# A minibinder against a Bacteroides alpha-amylase, swap by swap

Our target was an alpha-amylase, a starch-cleaving enzyme, from an unclassified Bacteroides, though the sequence may represent just one domain. The site was a stretch of beta sheet with neighboring loops and a short helix.

The target sequence: MTTKTVRHNVPAGGIYVYVRKHQGKSELIILNGTNDAQELPIHQYKEILDGSQYGQELVSGKKIDLTKNMQLNARQSLIIEL

The starting minibinder, 71 residues long: HLRLVRDGDILRIIYEGKPDPDREEKFIADIPVDKIEEEAKEFRSYAKRYGMSEIVVKAMERAVEFVKAQQ

This is the structural model for those sequences.
């Protein structure tokens, strides 16, 4: 009998999540440092998001829902204003 | 505060700090143990590009040393 254990939605590796805060303004930077596309469960990084549910991606201007998984292309970086 | 937590094949790096009195930064990385040296070589460029503090760069270097010390 084989029992399968479902791990938390953990990236395959090479994911960097960084937040900097200055005078009440925060920027979230997400980097997929691998050559593989990955899905990032950003909502599981709640301690770094400080309660934010949405942000605005700098390059595209698009509103990003931080309560949902994010699709990251190979070597993709995102700068998100919170 | 820097924490290095190994979960099997993945090393999680967790850092929180104030590089300046009016700035805060937080960093979480999940890195395959067998690729950490390779990824650390590229990380300096990423940190410089995105304005991460030197403390974050040194945290990554400490993570490499931590892995090497286990072998």
């Amino acid at each position: 009998m084989t029992t399968k254990t479902v791990r938390h939605n953990v990236p395959a590796g090479g994911i960097y999540v960084y937040v900097r805060k200055h005078q009440g303004k925060s920027e979230l930077i997400i980097l997929n440092g691998t050559n593989d596309a990955q899905e990032l469960p950003i909502h599981q990084y709640k301690e770094i998001l400080d309660g934010s549910q949405y942000g605005q991606e700098l390059v595209s201007g698009k509103k990003i829902d931080l309560t949902k998984n994010m699709q990251l292309n190979a070597r993709q970086s995102l700068i998100i204003e919170l | 505060h820097l924490r290095l937590v190994r979960d099997g094949d993945i090393l999680r790096i967790i850092y929180e700090g104030k590089p300046d009195p009016d700035r805060e930064e937080k960093f979480i990385a999940d890195i395959p143990v067998d690729k950490i040296e390779e990824e650390a070589k590229e990380f300096r460029s990423y940190a410089k590009r995105y304005g991460m503090s030197e403390i974050v760069v040194k945290a990554m270097e400490r993570a490499v040393e931590f892995v090497k010390a286990q072998q």

In the starting model, the binder's third strand paired with the target strand running from Ile15 to Lys21. The binder's first helix lay over the target's Tyr16 and reached its Arg75. The structures were all modeled, so take every binding effect as a prediction, not a measurement.

Each mutant was compared with the parent, meaning the best design up to that point. Swaps always refer to the binder.

## Phe27Arg

As for Phe27Arg, the binder ended up with far worse predicted binding. In the parent, this third-strand phenylalanine rested against the target's Tyr16 and Tyr18. The mutant could not be placed reliably on the target, so we had no new contacts to read. Presumably a charged group was poorly suited to the spot between those aromatic rings.

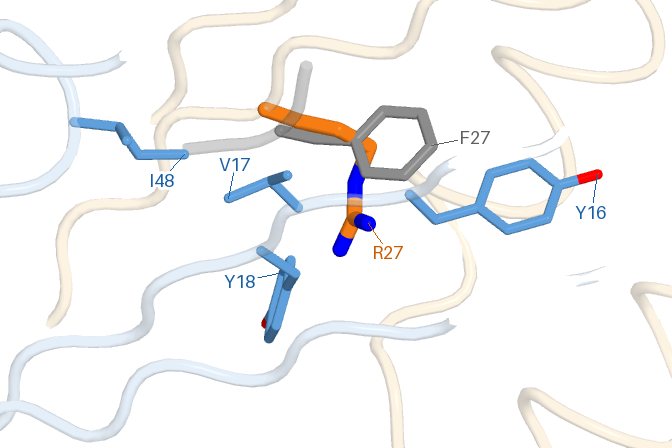
Phe27Arg laid onto the parent's pose, with the old side chain gray, the new one orange, and target Tyr16, Val17, Tyr18 and Ile48 blue. Here and below, any dashes link polar atoms that lie close in one sampled model; a bond that most other predictions lack is treated as absent in the text.

## Glu25Arg and Glu42Arg

The verdict on Glu25Arg with Glu42Arg was reduced predicted binding. The binder's Arg25 kept the glutamate's hydrogen bond to target Tyr18 and added one to the backbone of target Lys21. On the first helix, however, a salt bridge from binder Glu42 to target Arg75 became an encounter between positive charges. Binder Asp30 also lost its hydrogen bonds to the target. Repulsion was a plausible culprit, but this mutant could not separate the swaps.

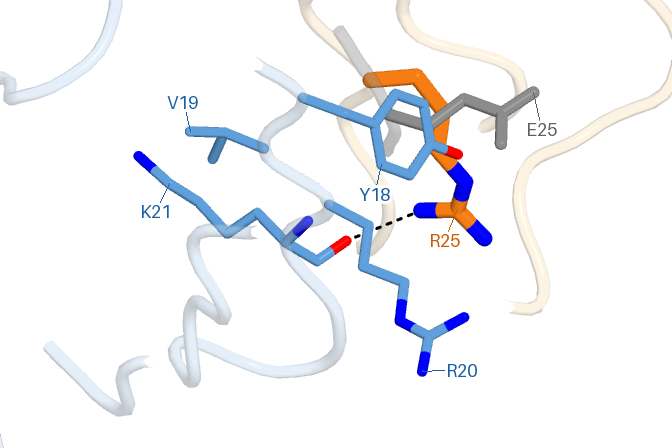
Glu25Arg beside target Tyr18, Val19, Arg20 and Lys21.

## Lys26Ala and Phe43Leu

With Lys26Ala and Phe43Leu, the modeled interface was about as good as the parent's. Alanine gave up the lysine's hydrogen bond to the backbone of target Glu47, but still paired with target Val19 and touched target Ile48. On the first helix, leucine took over the phenylalanine's contact with target Tyr16. The smaller residues apparently did enough, but with no gain, the parent stayed.

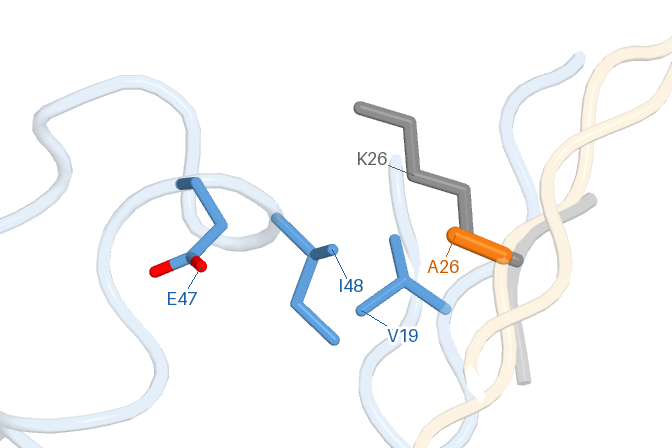
Lys26Ala with target Val19, Glu47 and Ile48.

## Glu25Ala

Glu25Ala left us with a weaker predicted binder. Alanine still touched target Tyr18, but a methyl group could not replace the glutamate's hydrogen bond to it. New contacts elsewhere, to target Tyr18 and Arg20, did not make up the difference, which suggested that the carboxylate was doing useful work.

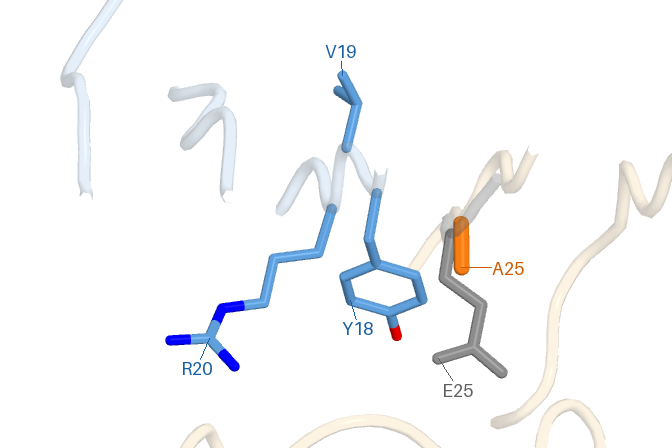
Glu25Ala near target Tyr18, Val19 and Arg20.

## Arg23Met and Ile31Val

When Arg23Met and Ile31Val were introduced, predicted binding improved. These sat at opposite ends of the third strand. Methionine, like the arginine before it, only grazed the target around Lys21 and His22, while valine kept the isoleucine's contact with target Tyr16. Binder Gly51 gained a backbone hydrogen bond to target Arg20, and binder Lys26 lost its bond to target Glu47.

Removing a positive charge near the target's Arg20 and Lys21 may have helped, but neither swap was tested alone. Both were carried forward in the new parent.

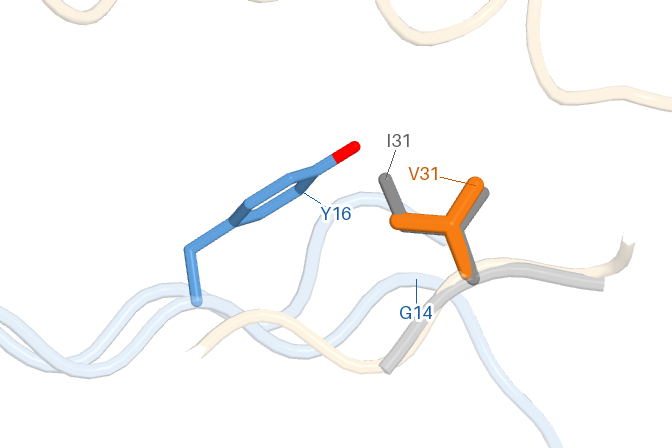
Ile31Val next to target Gly14 and Tyr16.

## Arg12Leu and Asp30His

Arg12Leu with Asp30His seemed not to matter for predicted binding. The second-strand arginine had only brushed the target, and leucine made no lasting contact. Histidine kept the aspartate's backbone hydrogen bonds to target Gly14 and Ile15, and leaned against target Tyr45 instead of hydrogen bonding to it. Perhaps the preserved backbone pairing was what counted. Neither swap was kept.

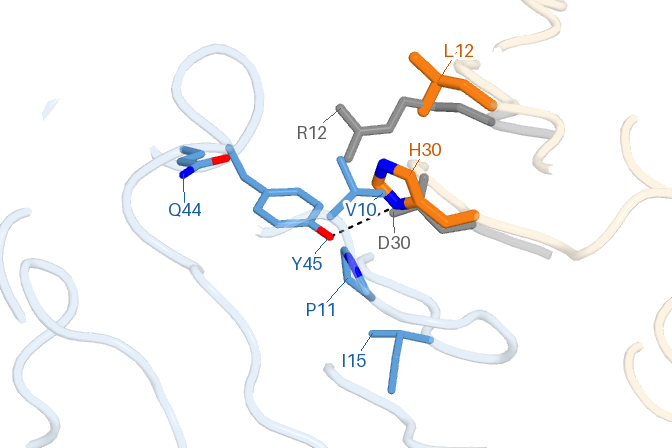
Asp30His and Arg12Leu with target Val10, Pro11, Ile15, Gln44 and Tyr45.

## Glu25Gln

As for Glu25Gln, the mutant was predicted to bind worse. Notice how small this change was: glutamine had nearly the same shape and still hydrogen bonded to target Tyr18. It lacked the negative charge, though, and no longer touched target Arg20. The likely lesson was that the hydrogen bond alone was insufficient, and that attraction to the arginine mattered.

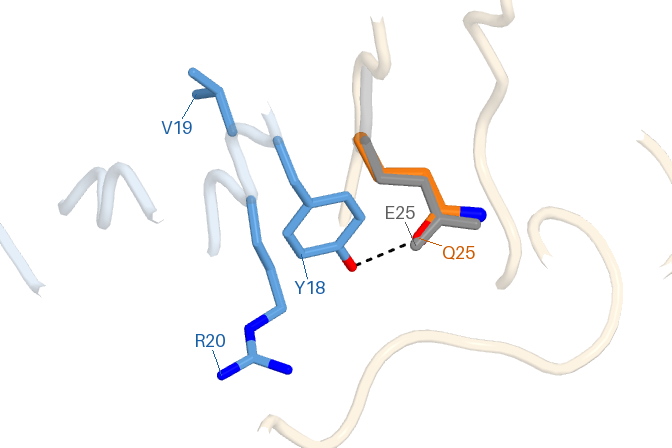
Glu25Gln alongside target Tyr18, Val19 and Arg20.

## Asp22Leu and Val56Tyr

The computed verdict on Asp22Leu with Val56Tyr was greatly reduced binding. In the loop before the third strand, leucine traded the aspartate's contact with target His22 for a backbone hydrogen bond to target Gln23. On the second helix, tyrosine pressed against target Tyr18, which valine had scarcely reached. Meanwhile, binder Val31 and Met60 came away from target Tyr16. The bulky ring may have disturbed the packing, although the leucine could also have been responsible.

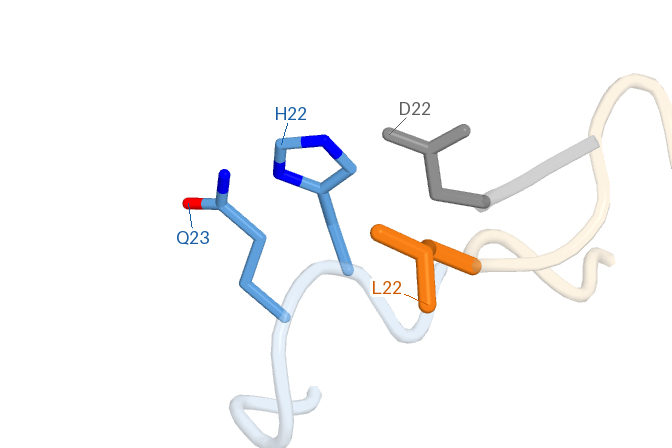
Asp22Leu beside target His22 and Gln23.

## Phe27Val and Asp30Val

For Phe27Val with Asp30Val, the predicted interface was far worse than the parent's, and no trustworthy bound arrangement emerged. The phenylalanine had covered target Tyr16 and Tyr18, and the aspartate had hydrogen bonded to target Gly14, Ile15 and Tyr45. Valine generally suits strands, but it may have been too short to stand in for the ring. Its share of the damage at each position remained unknown.

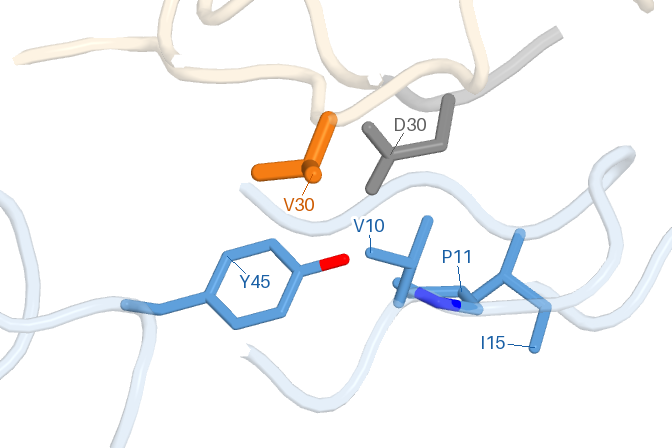
Asp30Val with target Val10, Pro11, Ile15 and Tyr45.

## Glu42Asp and Met52His

Glu42Asp and Met52His left the binder far weaker in the prediction. Aspartate kept the charge but, being a methylene shorter, lost the salt bridge to target Arg75. In the loop between the binder's helices, methionine had lain against target Tyr18, whereas histidine merely skimmed target Ile29. Either loss could have been costly.

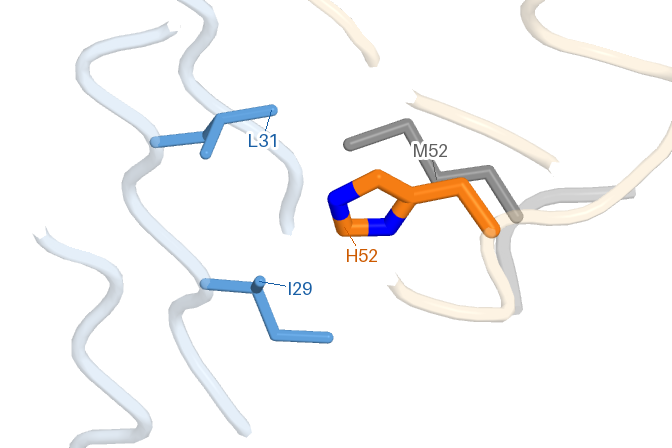
Met52His near target Ile29 and Leu31, with the parent laid onto the mutant's pose.

## Ile14Gly and Asp22Ser

When Ile14Gly and Asp22Ser went in, predicted binding stayed about the same. The second-strand isoleucine had hardly reached target Glu47, so glycine had little contact to lose. Serine replaced the aspartate's packing against target His22 with a hydrogen bond, reasonable chemistry for a small polar residue at the rim. The parent was retained.

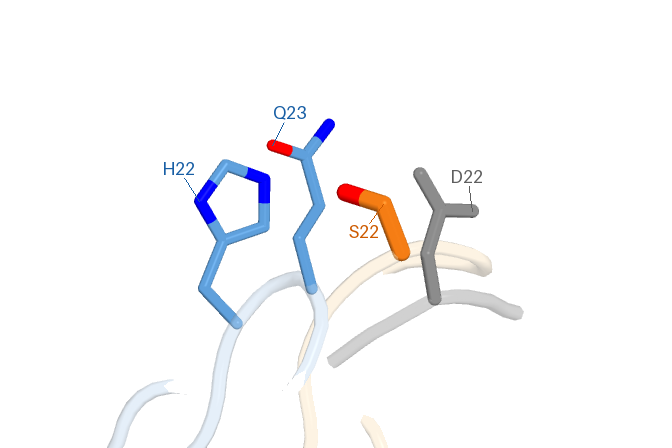
Asp22Ser next to target His22 and Gln23.

## Ile10Thr and Arg12Leu

Ile10Thr with Arg12Leu appeared to make little difference to computed binding. Threonine lost the isoleucine's contact with target Val10, while leucine found target Val6. Once again the binder's second strand looked peripheral to the interface, and neither swap was adopted.

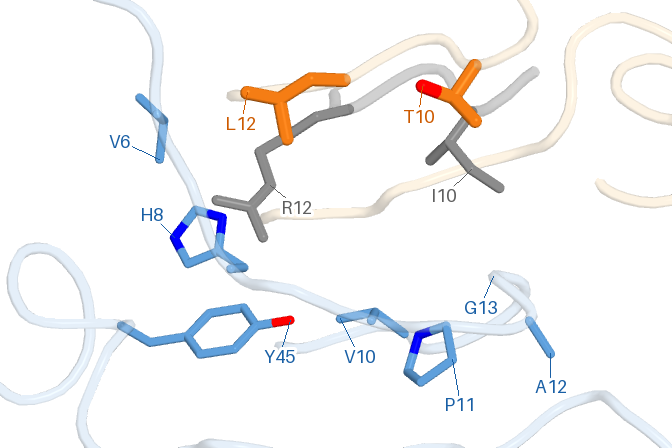
Arg12Leu and Ile10Thr with target residues including Val6, Val10, Pro11 and Tyr45.

## Asp22Ser and Glu25Arg

As for Asp22Ser with Glu25Arg, predicted binding ended up far worse. Serine now made a backbone hydrogen bond to target Gln23. Arginine kept the hydrogen bond to target Tyr18 but lost the glutamate's contact with target Arg20. Since the serine had been tolerated in another pairing, suspicion fell on the charge reversal, though removing both acids near this basic patch may have compounded the cost.

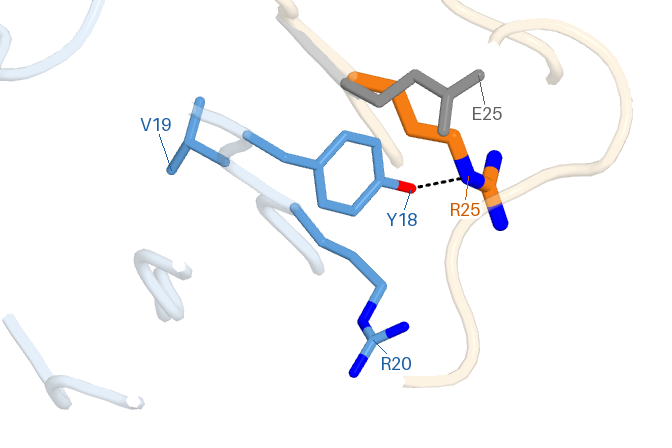
Glu25Arg with target Tyr18, Val19 and Arg20.

## Glu24Trp

The verdict on Glu24Trp was a large drop in predicted binding. The third-strand glutamate had paired with target Lys21 through its backbone, which tryptophan could in principle also do, so that contact did not explain the result. The mutant had no dependable bound model. Added bulk or lost negative charge were both possible causes.

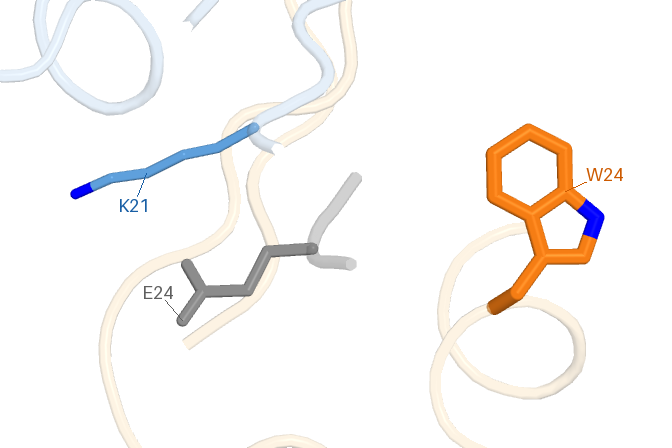
Glu24Trp laid onto the parent's pose beside target Lys21.

## Met52Val and Val56Ile

With Met52Val and Val56Ile, the modeled interface fell far below the parent's. Both new side chains touched target Tyr18, so locally little looked amiss. Farther away, binder Asp30 lost its backbone pairing with target Gly14 and Ile15, and binder Val31 left target Tyr16. These beta-branched residues may have shifted how the binder sat, loosening the end of its strand.

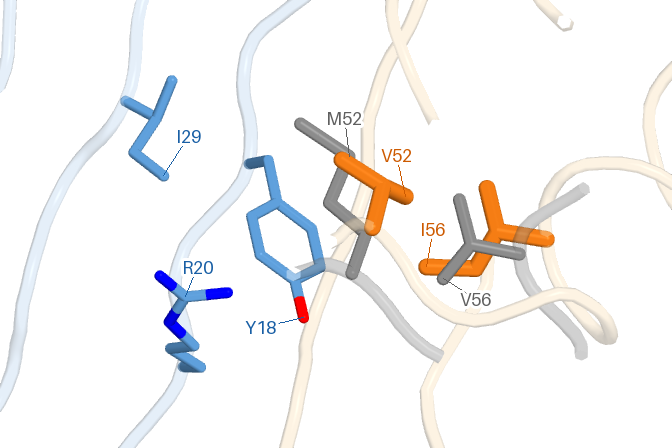
Met52Val and Val56Ile near target Tyr18, Arg20 and Ile29.

## Phe27Tyr

Phe27Tyr left a much weaker binder, according to the prediction. The ring still lay against target Tyr16 and Tyr18, and the only contact lost was between binder Asp30 and target Pro11. That hardly explained so large an effect. One possibility was that the added hydroxyl had no room, or no partner, in a largely nonpolar spot.

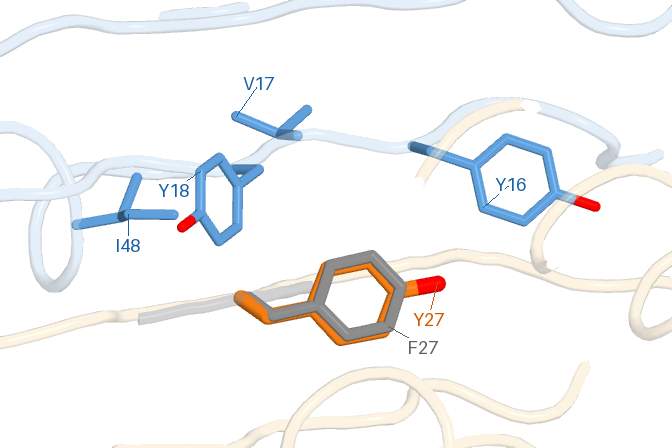
Phe27Tyr among target Tyr16, Val17, Tyr18 and Ile48.

## Ile55Leu

Once Ile55Leu was introduced, binding was expected to stay much as it was. Neither residue made a persistent target contact from this position on the second helix. Some packing shifted elsewhere, but exchanging similar hydrophobes away from the interface brought no advantage, and the parent stood.

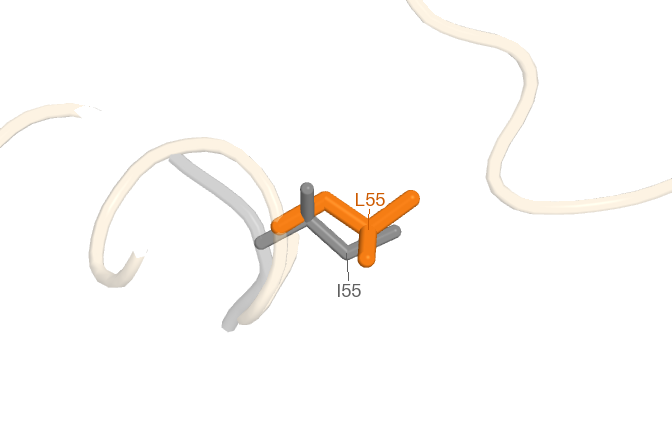
Ile55Leu, with no target residue close enough to be drawn.

## Lys26Gln and Phe43Leu

Lys26Gln with Phe43Leu seemed to hurt predicted binding. Glutamine preserved the contacts with target Val19 and Ile48, and leucine still met target Tyr16. Along the strand, however, binder Ile28, Asp30 and Val31 lost contacts with target Glu47, Ile15 and Tyr16, respectively. Recall that the same leucine had been tolerated alongside Lys26Ala. The difference could have come from the glutamine or from the changed parent.

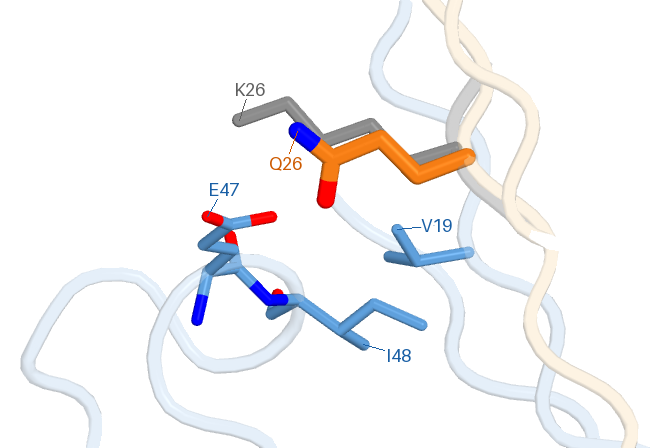
Lys26Gln beside target Val19, Glu47 and Ile48.

## Phe27Met

As for Phe27Met, the binder ended up with better predicted binding, and the swap was kept. Methionine held on to target Tyr18 but gave up the phenylalanine's contact with target Tyr16, so the contacts alone did not explain the gain. A flexible, nonpolar chain may have fitted more comfortably than the ring, without arginine's charge, tyrosine's hydroxyl or valine's short reach.

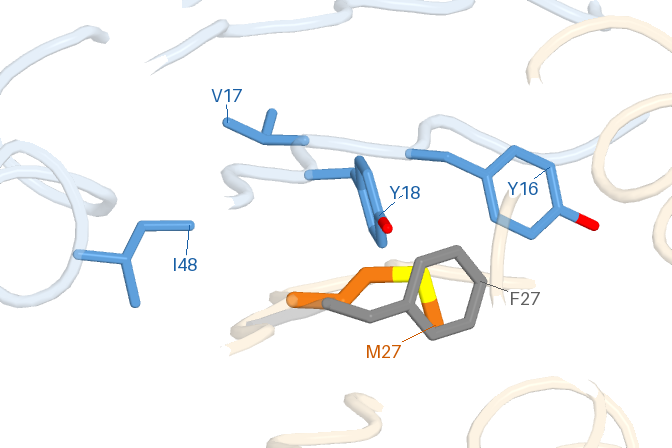
Phe27Met among target Tyr16, Val17, Tyr18 and Ile48.

## Arg23Met, Phe27Met and Ile31Val together

The best design overall carried Arg23Met, Phe27Met and Ile31Val. It was predicted to bind far better than the starting design, with a confidently modeled interface.

Its sequence: HLRLVRDGDILRIIYEGKPDPDMEEKMIADVPVDKIEEEAKEFRSYAKRYGMSEIVVKAMERAVEFVKAQQ

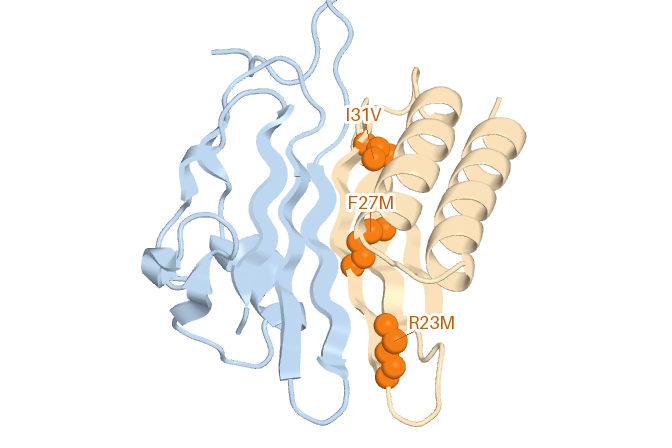
The whole final complex, with the target pale blue, the binder pale orange, and the side chains changed by Arg23Met, Phe27Met and Ile31Val as orange spheres.

So what did this target want? The predictions favored a paired strand, with binder positions 24, 26, 28 and 30 bonding through the backbone to target Lys21, Val19, Val17 and Ile15. Around it they favored hydrophobic cover: binder Ala29, Val31, Phe43, Tyr46 and Met60 on target Tyr16, binder Ile28 against the target's short helix, and binder Tyr50 on target Ile29, Leu31 and Ile79.

Against target Tyr18, the preferred residue at binder position 27 was methionine, followed by phenylalanine. Position 25, near target Tyr18 and Arg20, favored glutamate over every replacement tried. On the less certain evidence of paired swaps, the predictions also favored methionine at 23 with valine at 31, a flexible methionine at 52, and a glutamate at 42 long enough to reach target Arg75.

The binder's second strand and position 55 tolerated the changes tried. What the predictions disfavored was arginine or tyrosine at 27, loss of the acid at 25, tryptophan at 24 and, more tentatively, a shortened or reversed charge at 42 and extra bulk at 56.